# Reading an antibody interface with a DivIVA domain-containing protein

The starting design is an antibody Fv that sits against a helix and the following loop of a DivIVA domain-containing protein from Actinomadura. Heavy-chain CDR-H3 makes most of the contact, helped by CDR-H1 and light-chain CDR-L2.

Target sequence: MISQRLGPERVARLRAFESGSPPPFRIKMRGYDRLQVENYLRGIAELVGAENPVLEPAAFDIVIRGYDIKQVDAFLAPLRLPRN

Starting design: VH: QVQLVESGGGVVRPGRSLRLSCAASGFLFSRYSMNWVRQAPGKGLEWVAYIKNDGSKKYYRDSVKGRFTISRDDSKNTLYLQMNSLRTEDTAVYYCARAERMLRLGRVRDYGIDVWGLGTTVTVSS VL: DIVMTQSPLSLSVTPGEPASISCRSSQSLVDSDGYSELDWYLQKPGHSPQLLIYLASRRDSGVPDRFSGSGSGTEYTLKISRVEAEDVGVYYCMQALQFPYTFGQGTKLEIK

Here is the predicted structure of the unmutated complex.
Amino acid sequence: MISQRLGPERVARLRAFESGSPPPFRIKMRGYDRLQVENYLRGIAELVGAENPVLEPAAFDIVIRGYDIKQVDAFLAPLRLPRN
Amino acid sequence: QVQLVESGGGVVRPGRSLRLSCAASGFLFSRYSMNWVRQAPGKGLEWVAYIKNDGSKKYYRDSVKGRFTISRDDSKNTLYLQMNSLRTEDTAVYYCARAERMLRLGRVRDYGIDVWGLGTTVTVSS
Amino acid sequence: DIVMTQSPLSLSVTPGEPASISCRSSQSLVDSDGYSELDWYLQKPGHSPQLLIYLASRRDSGVPDRFSGSGSGTEYTLKISRVEAEDVGVYYCMQALQFPYTFGQGTKLEIK
């Protein structure tokens, strides 16, 4: 399950985002397209609790005033590991 | 373990009604879109109806529109098919079936019907 | 409605030999993202259907790698590289591009 791969802290951040909080990422001069990241997070949040959904790899454009690439990559890293 | 168990089938005369139930267990039912698929004796598979995971969209094959209603009760982990004005051509085994989920291009989509129930038999005969 | 046509409707295969089942759609099954919305299902005798292949070519979890799907547009193929006794049953293609979802007629696979 995605919730087990992410852990409770990341799941809580996804729930806060769904409730209207900004994503937990800094904005940088150059970073990932914010809308693309937000859409991906909404998709992940919808799949929390689903049994082993298929996740296509994330791909985000780099733009001016985007989300911190390192923070986004670190947040999503547990989902890039092989499923058992 | 993931499981779907149908009930409510039986033998009825044409023009009567039946309500099928499908009990889901072993997964978070509210996260999945659901289907009914039927199979007449000795025949192939025929899709009947679909309901989106949040209940916002329902679709039916033309031959059952206006007669059948798909619904779900997420608090009871149960899918329903209300079948009114039954006809002999509705005679079939009815399967409850789960649509699997995919995150594709940043959007959630259904793909594949990955979990099927054991089926419940509906016989409509005079 | 999209009409799905399978061929052959029946086939008999010697164990260990390959098998091939074709599925033709009355219109393209390619969606707006470029994916082919075509599934393959197996119904073993006395059992409920089971998913084998989704999106034309992707195996469901636990499906042996002797099963492969291919095709795009209106023509799709399921291949079994070496048929085993457990592969007996009826194979269905189904389009999931648009409602109503529609199945092919089924292909019965038997062992010689």

Numbering is sequential along each chain and follows no antibody scheme. Heavy-chain Arg101 and Leu103 form backbone hydrogen bonds with the target loop, while heavy-chain Arg98 and Arg101 and light-chain Arg58 pair with target glutamates. All structures and outcomes here are a model's predictions, unverified by experiment.

## 1. Heavy-chain Gly106 to Ile

Gly106 just grazes target Asn39 and Tyr40. With isoleucine here, would the complex be more or less stable?

It is predicted to be less stable. The mutant has no reliable pose, but a branched side chain may crowd the helix or restrict a turn that glycine allows.

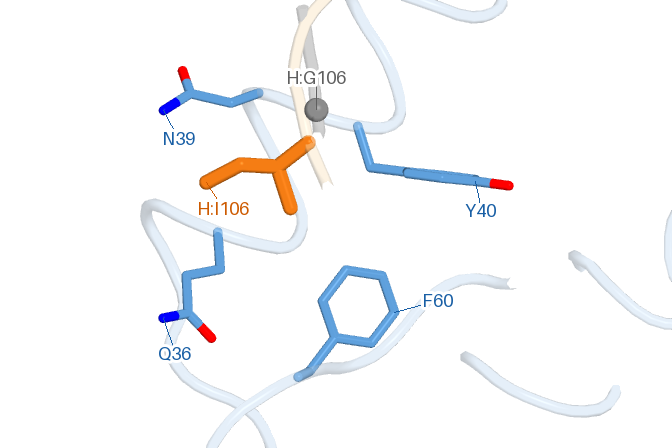
Heavy-chain Gly106 to Ile near target Asn39 and Tyr40, with the old side chain gray, the new one orange and target residues blue. These views use one predicted model apiece and draw its polar contacts as dashes; only those that persist from model to model count as bonds in the text.

## 2. Heavy-chain Tyr32 to Glu, light-chain Arg58 to Ile

Tyr32 rests on target Ala50 and hydrogen-bonds to the Glu51 backbone, while Arg58 forms a salt bridge with target Glu56. Is this mutant an improvement on the start?

No, it is a predicted step backward, and its placement is uncertain. Adding negative charge and removing positive charge could each hurt against this acidic loop.

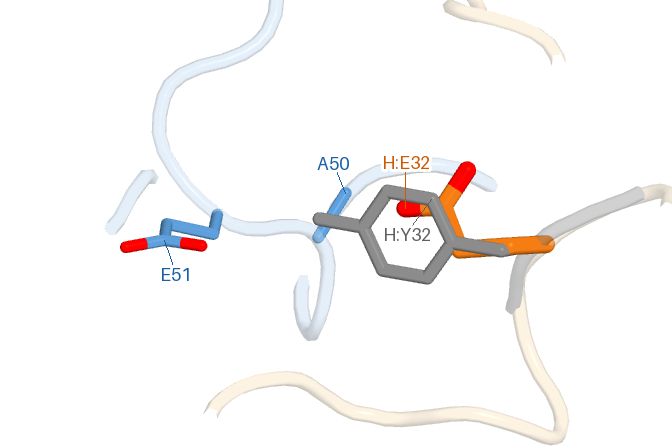
Heavy-chain Tyr32 to Glu beside target Ala50 and Glu51.

## 3. Heavy-chain Leu28 to Gln, light-chain Tyr54 to Phe

Leu28 lies against target Gly49, and the light-chain framework's Tyr54 brushes target Val54. What do these substitutions do to binding?

They are expected to impair it. No dependable structure shows why, though polar glutamine may cover the glycine less well, or the tyrosine hydroxyl may matter.

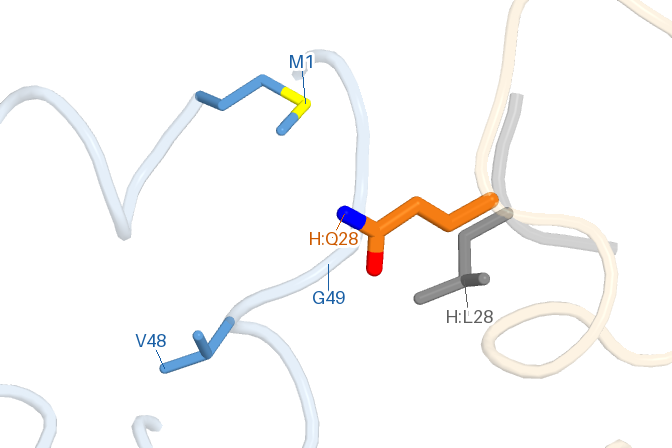
Heavy-chain Leu28 to Gln near target Val48 and Gly49.

## 4. Heavy-chain Met102 to Val

Met102 sits against target Val54. Would valine make the complex more or less stable?

The modelled complex is less stable, and its geometry is unresolved. Valine is also hydrophobic, but may be too short to fill the space.

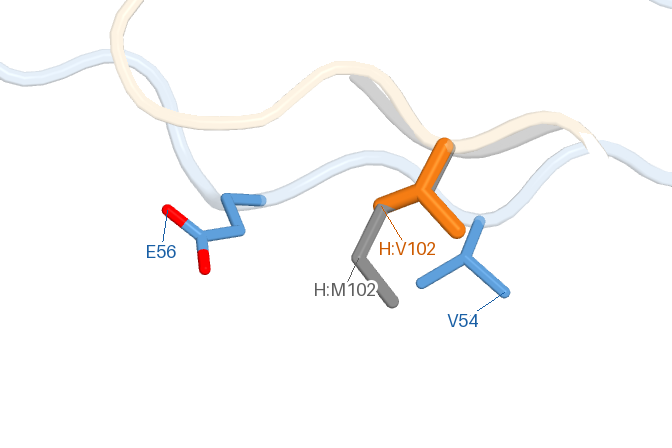
Heavy-chain Met102 to Val beside target Val54 and Glu56.

## 5. Heavy-chain Val108 to Tyr

Val108 nestles against Gly43, Glu46 and Leu47 on the target helix. Is tyrosine an improvement?

No, predicted binding falls, and no convincing pose emerges. Where the helix already meets a small side chain, an aromatic ring probably lacks room.

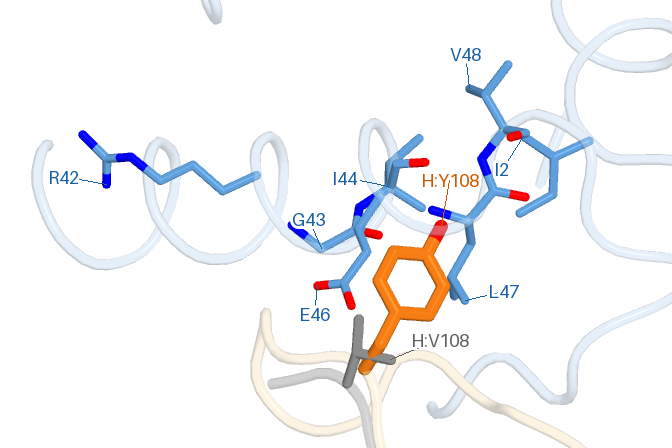
Heavy-chain Val108 to Tyr, laid onto the earlier design's pose, near target Gly43, Glu46 and Leu47.

## 6. Heavy-chain Tyr32 to Leu and Glu100 to Lys

Tyr32 contacts target Ala50 and the Glu51 backbone, while Glu100 skims target Asn52. How does replacing both affect binding?

It impairs predicted binding and leaves the new contacts unclear. Leucine cannot supply tyrosine's side-chain hydrogen bond, although the charge reversal could also be responsible.

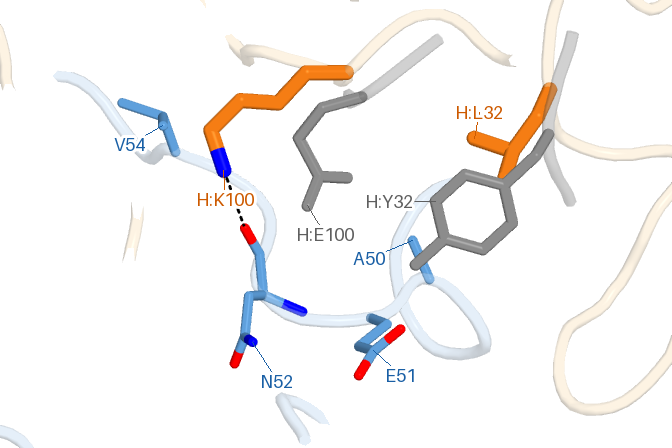
Heavy-chain Tyr32 to Leu and Glu100 to Lys near target Ala50, Glu51 and Asn52.

## 7. Heavy-chain Met102 to Phe and Gly106 to Ser

Met102 meets target Val54, and Gly106 lightly touches target Asn39 and Tyr40. Would this pair raise or lower the complex's stability?

Computed stability drops, so the start remains the best design so far. Without a trustworthy pose, we can only suspect that the rigid ring fits poorly or that heavy-chain position 106 resists even a small side chain.

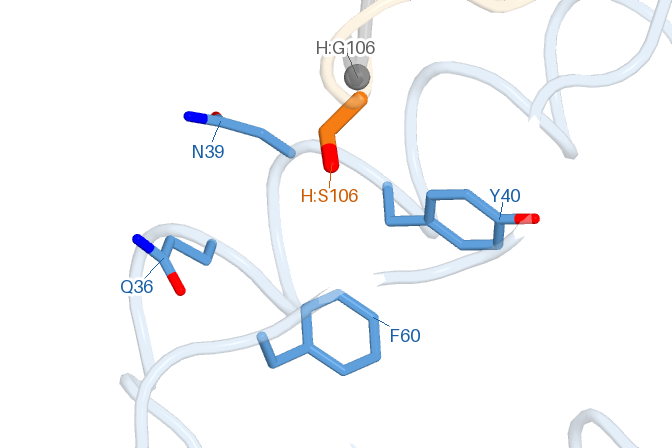
Heavy-chain Gly106 to Ser near target Asn39 and Tyr40.

## 8. Heavy-chain Arg31 to Lys

Arg31 hydrogen-bonds to the backbone of target Val48. Does lysine improve on the best design so far?

Yes, it is a predicted improvement and is carried forward. Lys31 keeps that bond, adds one to the target Glu46 backbone and leans on target Ala50. Its compact charged tip probably suits the carbonyl oxygens exposed where the helix ends.

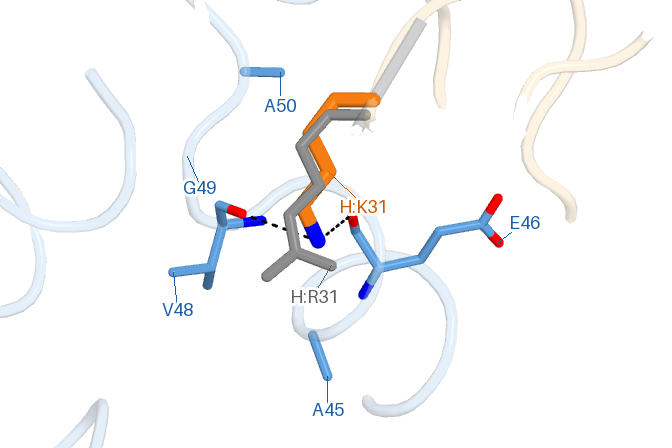
Heavy-chain Arg31 to Lys with target Glu46, Val48 and Ala50.

## 9. Heavy-chain Glu100 to Gly and Arg101 to Leu

Glu100 hardly reaches target Asn52. Arg101 forms a salt bridge with target Glu46, rests on Leu47 and pairs backbones with Val54. What does removing both charges do to binding?

It enhances predicted binding, and both substitutions stay. Leu101 loses the salt bridge but keeps the other contacts, while Gly100 makes no lasting contact. Heavy-chain Val2 now meets target Glu51, and light-chain Tyr54 settles against target Val54. Heavy-chain Leu28 leaves target Gly49, and heavy-chain Lys31 releases target Val48 and Ala50.

Leucine may suit its hydrophobic neighbor, or losing Glu100 may ease repulsion from the acidic site. This mutant cannot separate the two.

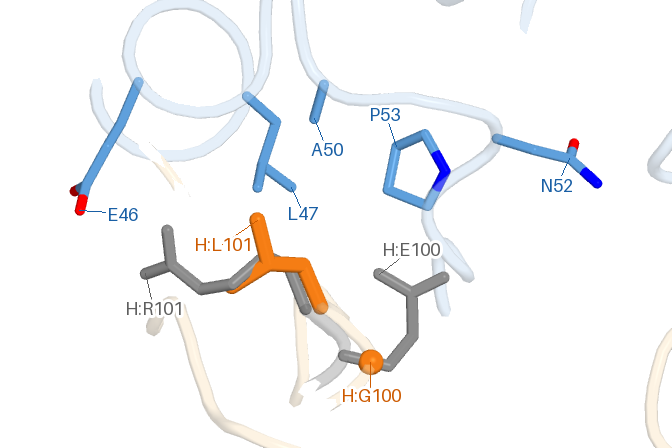
Heavy-chain Glu100 to Gly and Arg101 to Leu near target Glu46, Leu47 and Asn52.

## 10. Heavy-chain Met102 to Ile

In the best design so far, Met102 touches target Val54 and Glu56. With isoleucine, would the complex be more or less stable?

It is predicted to be more stable, and Ile102 is kept. It retains only the Val54 contact, while heavy-chain Leu28 returns to target Gly49. Isoleucine may offer more reach than valine with less flexibility than methionine, though valine was tried before the neighboring residues changed.

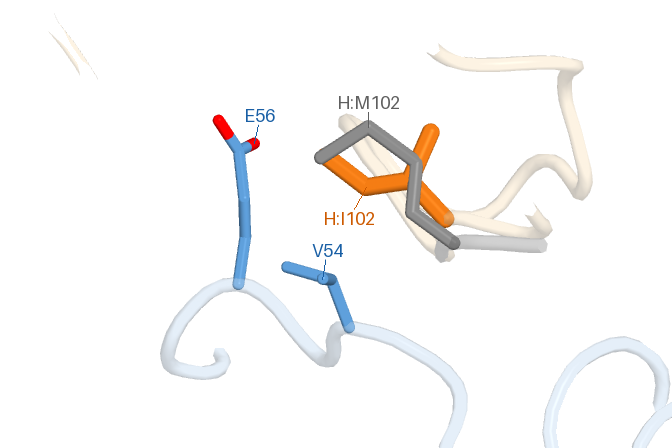
Heavy-chain Met102 to Ile beside target Val54 and Glu56.

## 11. Heavy-chain Arg98 to Asn and Leu101 to Val

Arg98 forms a salt bridge with target Glu51, while Leu101 contacts target Leu47 and the Val54 backbone. Is this mutant an improvement?

No, it is a large predicted step backward, with no well-defined pose. Losing the charge pair is a plausible cause, and the shorter valine may also cover Leu47 poorly.

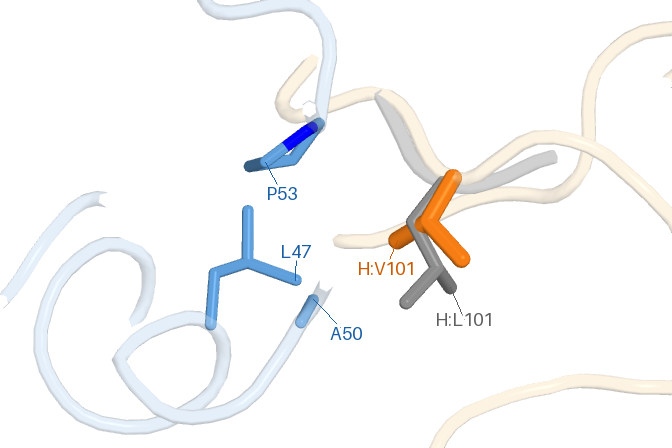
Heavy-chain Leu101 to Val near target Leu47, Ala50 and Pro53.

## 12. Heavy-chain Arg104 to Asn

Arg104 lies against target Glu56. What does asparagine here do to binding?

It is expected to impair binding greatly. Asn104 still touches Glu56, and heavy-chain Ile102 joins it, but light-chain Tyr35 loses its hydrogen bond and packing with that glutamate. The long, positive arginine may help hold Glu56 where the light chain can reach it.

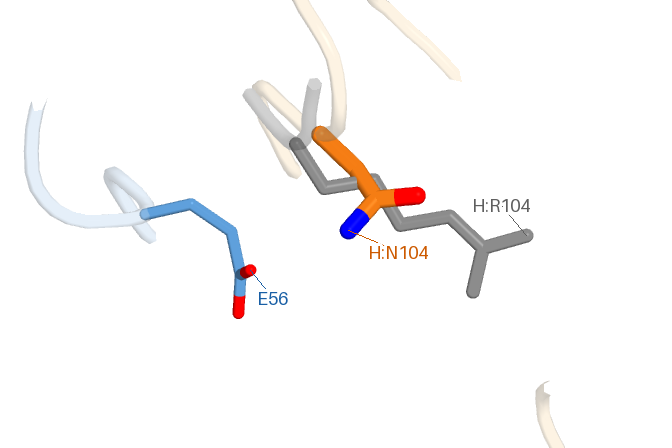
Heavy-chain Arg104 to Asn beside target Glu56.

## 13. Heavy-chain Ile102 to Gly and Arg104 to His

Ile102 covers target Val54, and Arg104 flanks target Glu56. Would the complex gain or lose stability with both replaced?

The modelled complex is far less stable. Gly102 only grazes target Leu47, Pro53 and Val54, and His104 scarcely reaches Glu56. Packing also disappears between heavy-chain Phe27 and target Glu51, heavy-chain Val108 and target Gly43, and light-chain Tyr35 and target Glu56. Lost bulk, lost charge or both probably loosen the wider interface.

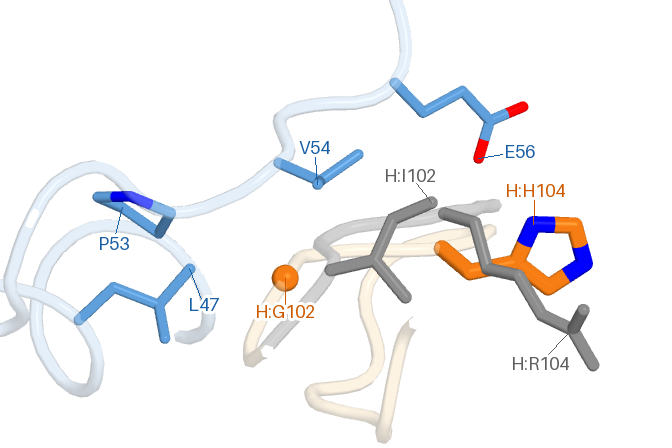
Heavy-chain Ile102 to Gly and Arg104 to His with target Leu47, Pro53, Val54 and Glu56.

## 14. Heavy-chain Arg98 to Gln

This time Arg98, the salt-bridge partner of target Glu51, changes alone. Is glutamine an improvement?

No, predicted binding is far worse, and the mutant cannot be placed reliably. Glutamine, like asparagine, can hydrogen-bond but is shorter and neutral, which suggests that arginine's charge and reach matter here.

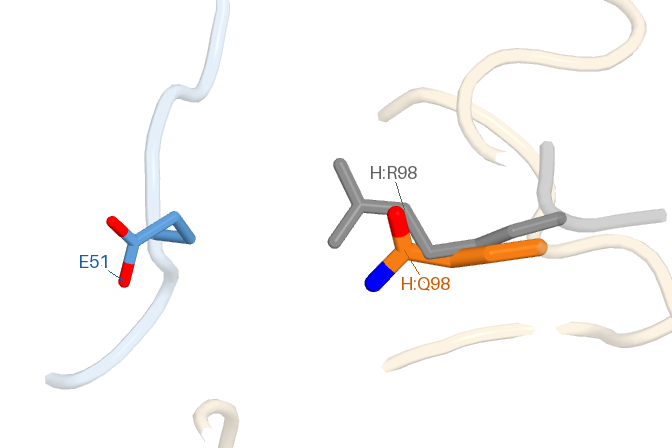
Heavy-chain Arg98 to Gln beside target Glu51.

## 15. Heavy-chain Gly26 to Tyr and Ile113 to Met

Gly26 brushes target Glu51, and Ile113 has no consistent target contact. What do these substitutions do to binding?

They enhance predicted binding, and both are kept. Neither new residue steadily touches the target, although heavy-chain Lys31 regains its bond to the target Val48 backbone. The effect may be indirect, since their own contacts do not explain it.

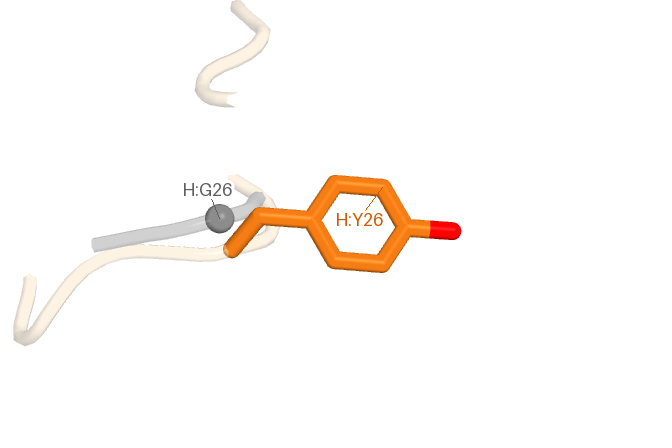
Heavy-chain Gly26 to Tyr, with no target residue close enough to draw.

## What this target wants from a binder

Mutant 15 is the best overall and is predicted to bind far better than the start. Its heavy chain carries Gly26 to Tyr, Arg31 to Lys, Glu100 to Gly, Arg101 to Leu, Met102 to Ile and Ile113 to Met.

Final design: VH: QVQLVESGGGVVRPGRSLRLSCAASYFLFSKYSMNWVRQAPGKGLEWVAYIKNDGSKKYYRDSVKGRFTISRDDSKNTLYLQMNSLRTEDTAVYYCARAGLILRLGRVRDYGMDVWGLGTTVTVSS VL: DIVMTQSPLSLSVTPGEPASISCRSSQSLVDSDGYSELDWYLQKPGHSPQLLIYLASRRDSGVPDRFSGSGSGTEYTLKISRVEAEDVGVYYCMQALQFPYTFGQGTKLEIK

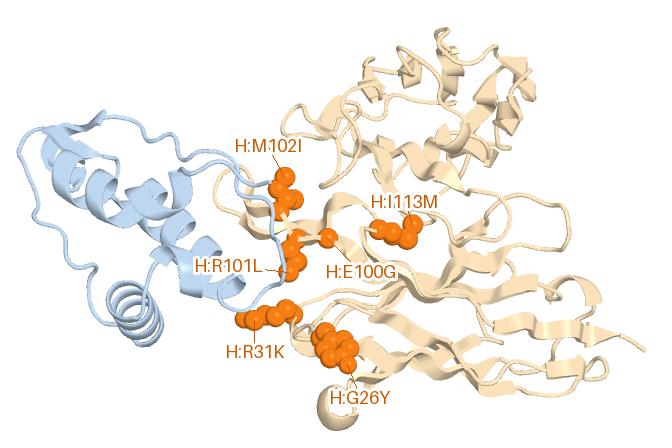
The whole final complex, with the target pale blue, the binder pale orange and side chains that differ from the start as orange spheres.

The predictions favor an aliphatic center on the heavy chain: Leu101 against target Leu47, Ile102 against target Val54, and a small Val108 against the helix. Heavy-chain Leu103, never varied, contacts target Tyr40, Gly43, Ile44 and Leu55, and its backbone pairs with target Val54 and Glu56.

Around that center, they favor positive charges and hydrogen-bond donors. Heavy-chain Arg98 meets target Glu51, while heavy-chain Arg104 and light-chain Tyr35 and Arg58 surround target Glu56. Heavy-chain Lys31 and Tyr32 bond to the target backbone at and beyond the helix end. A salt bridge to target Glu46 appears dispensable.

On the heavy chain, the predictions argue against neutral amides at 98 or 104, bulky residues at 106 or 108, and probably side chains smaller than isoleucine at 102. They also favor keeping heavy-chain Leu28 and Tyr32, though that evidence comes only from paired substitutions.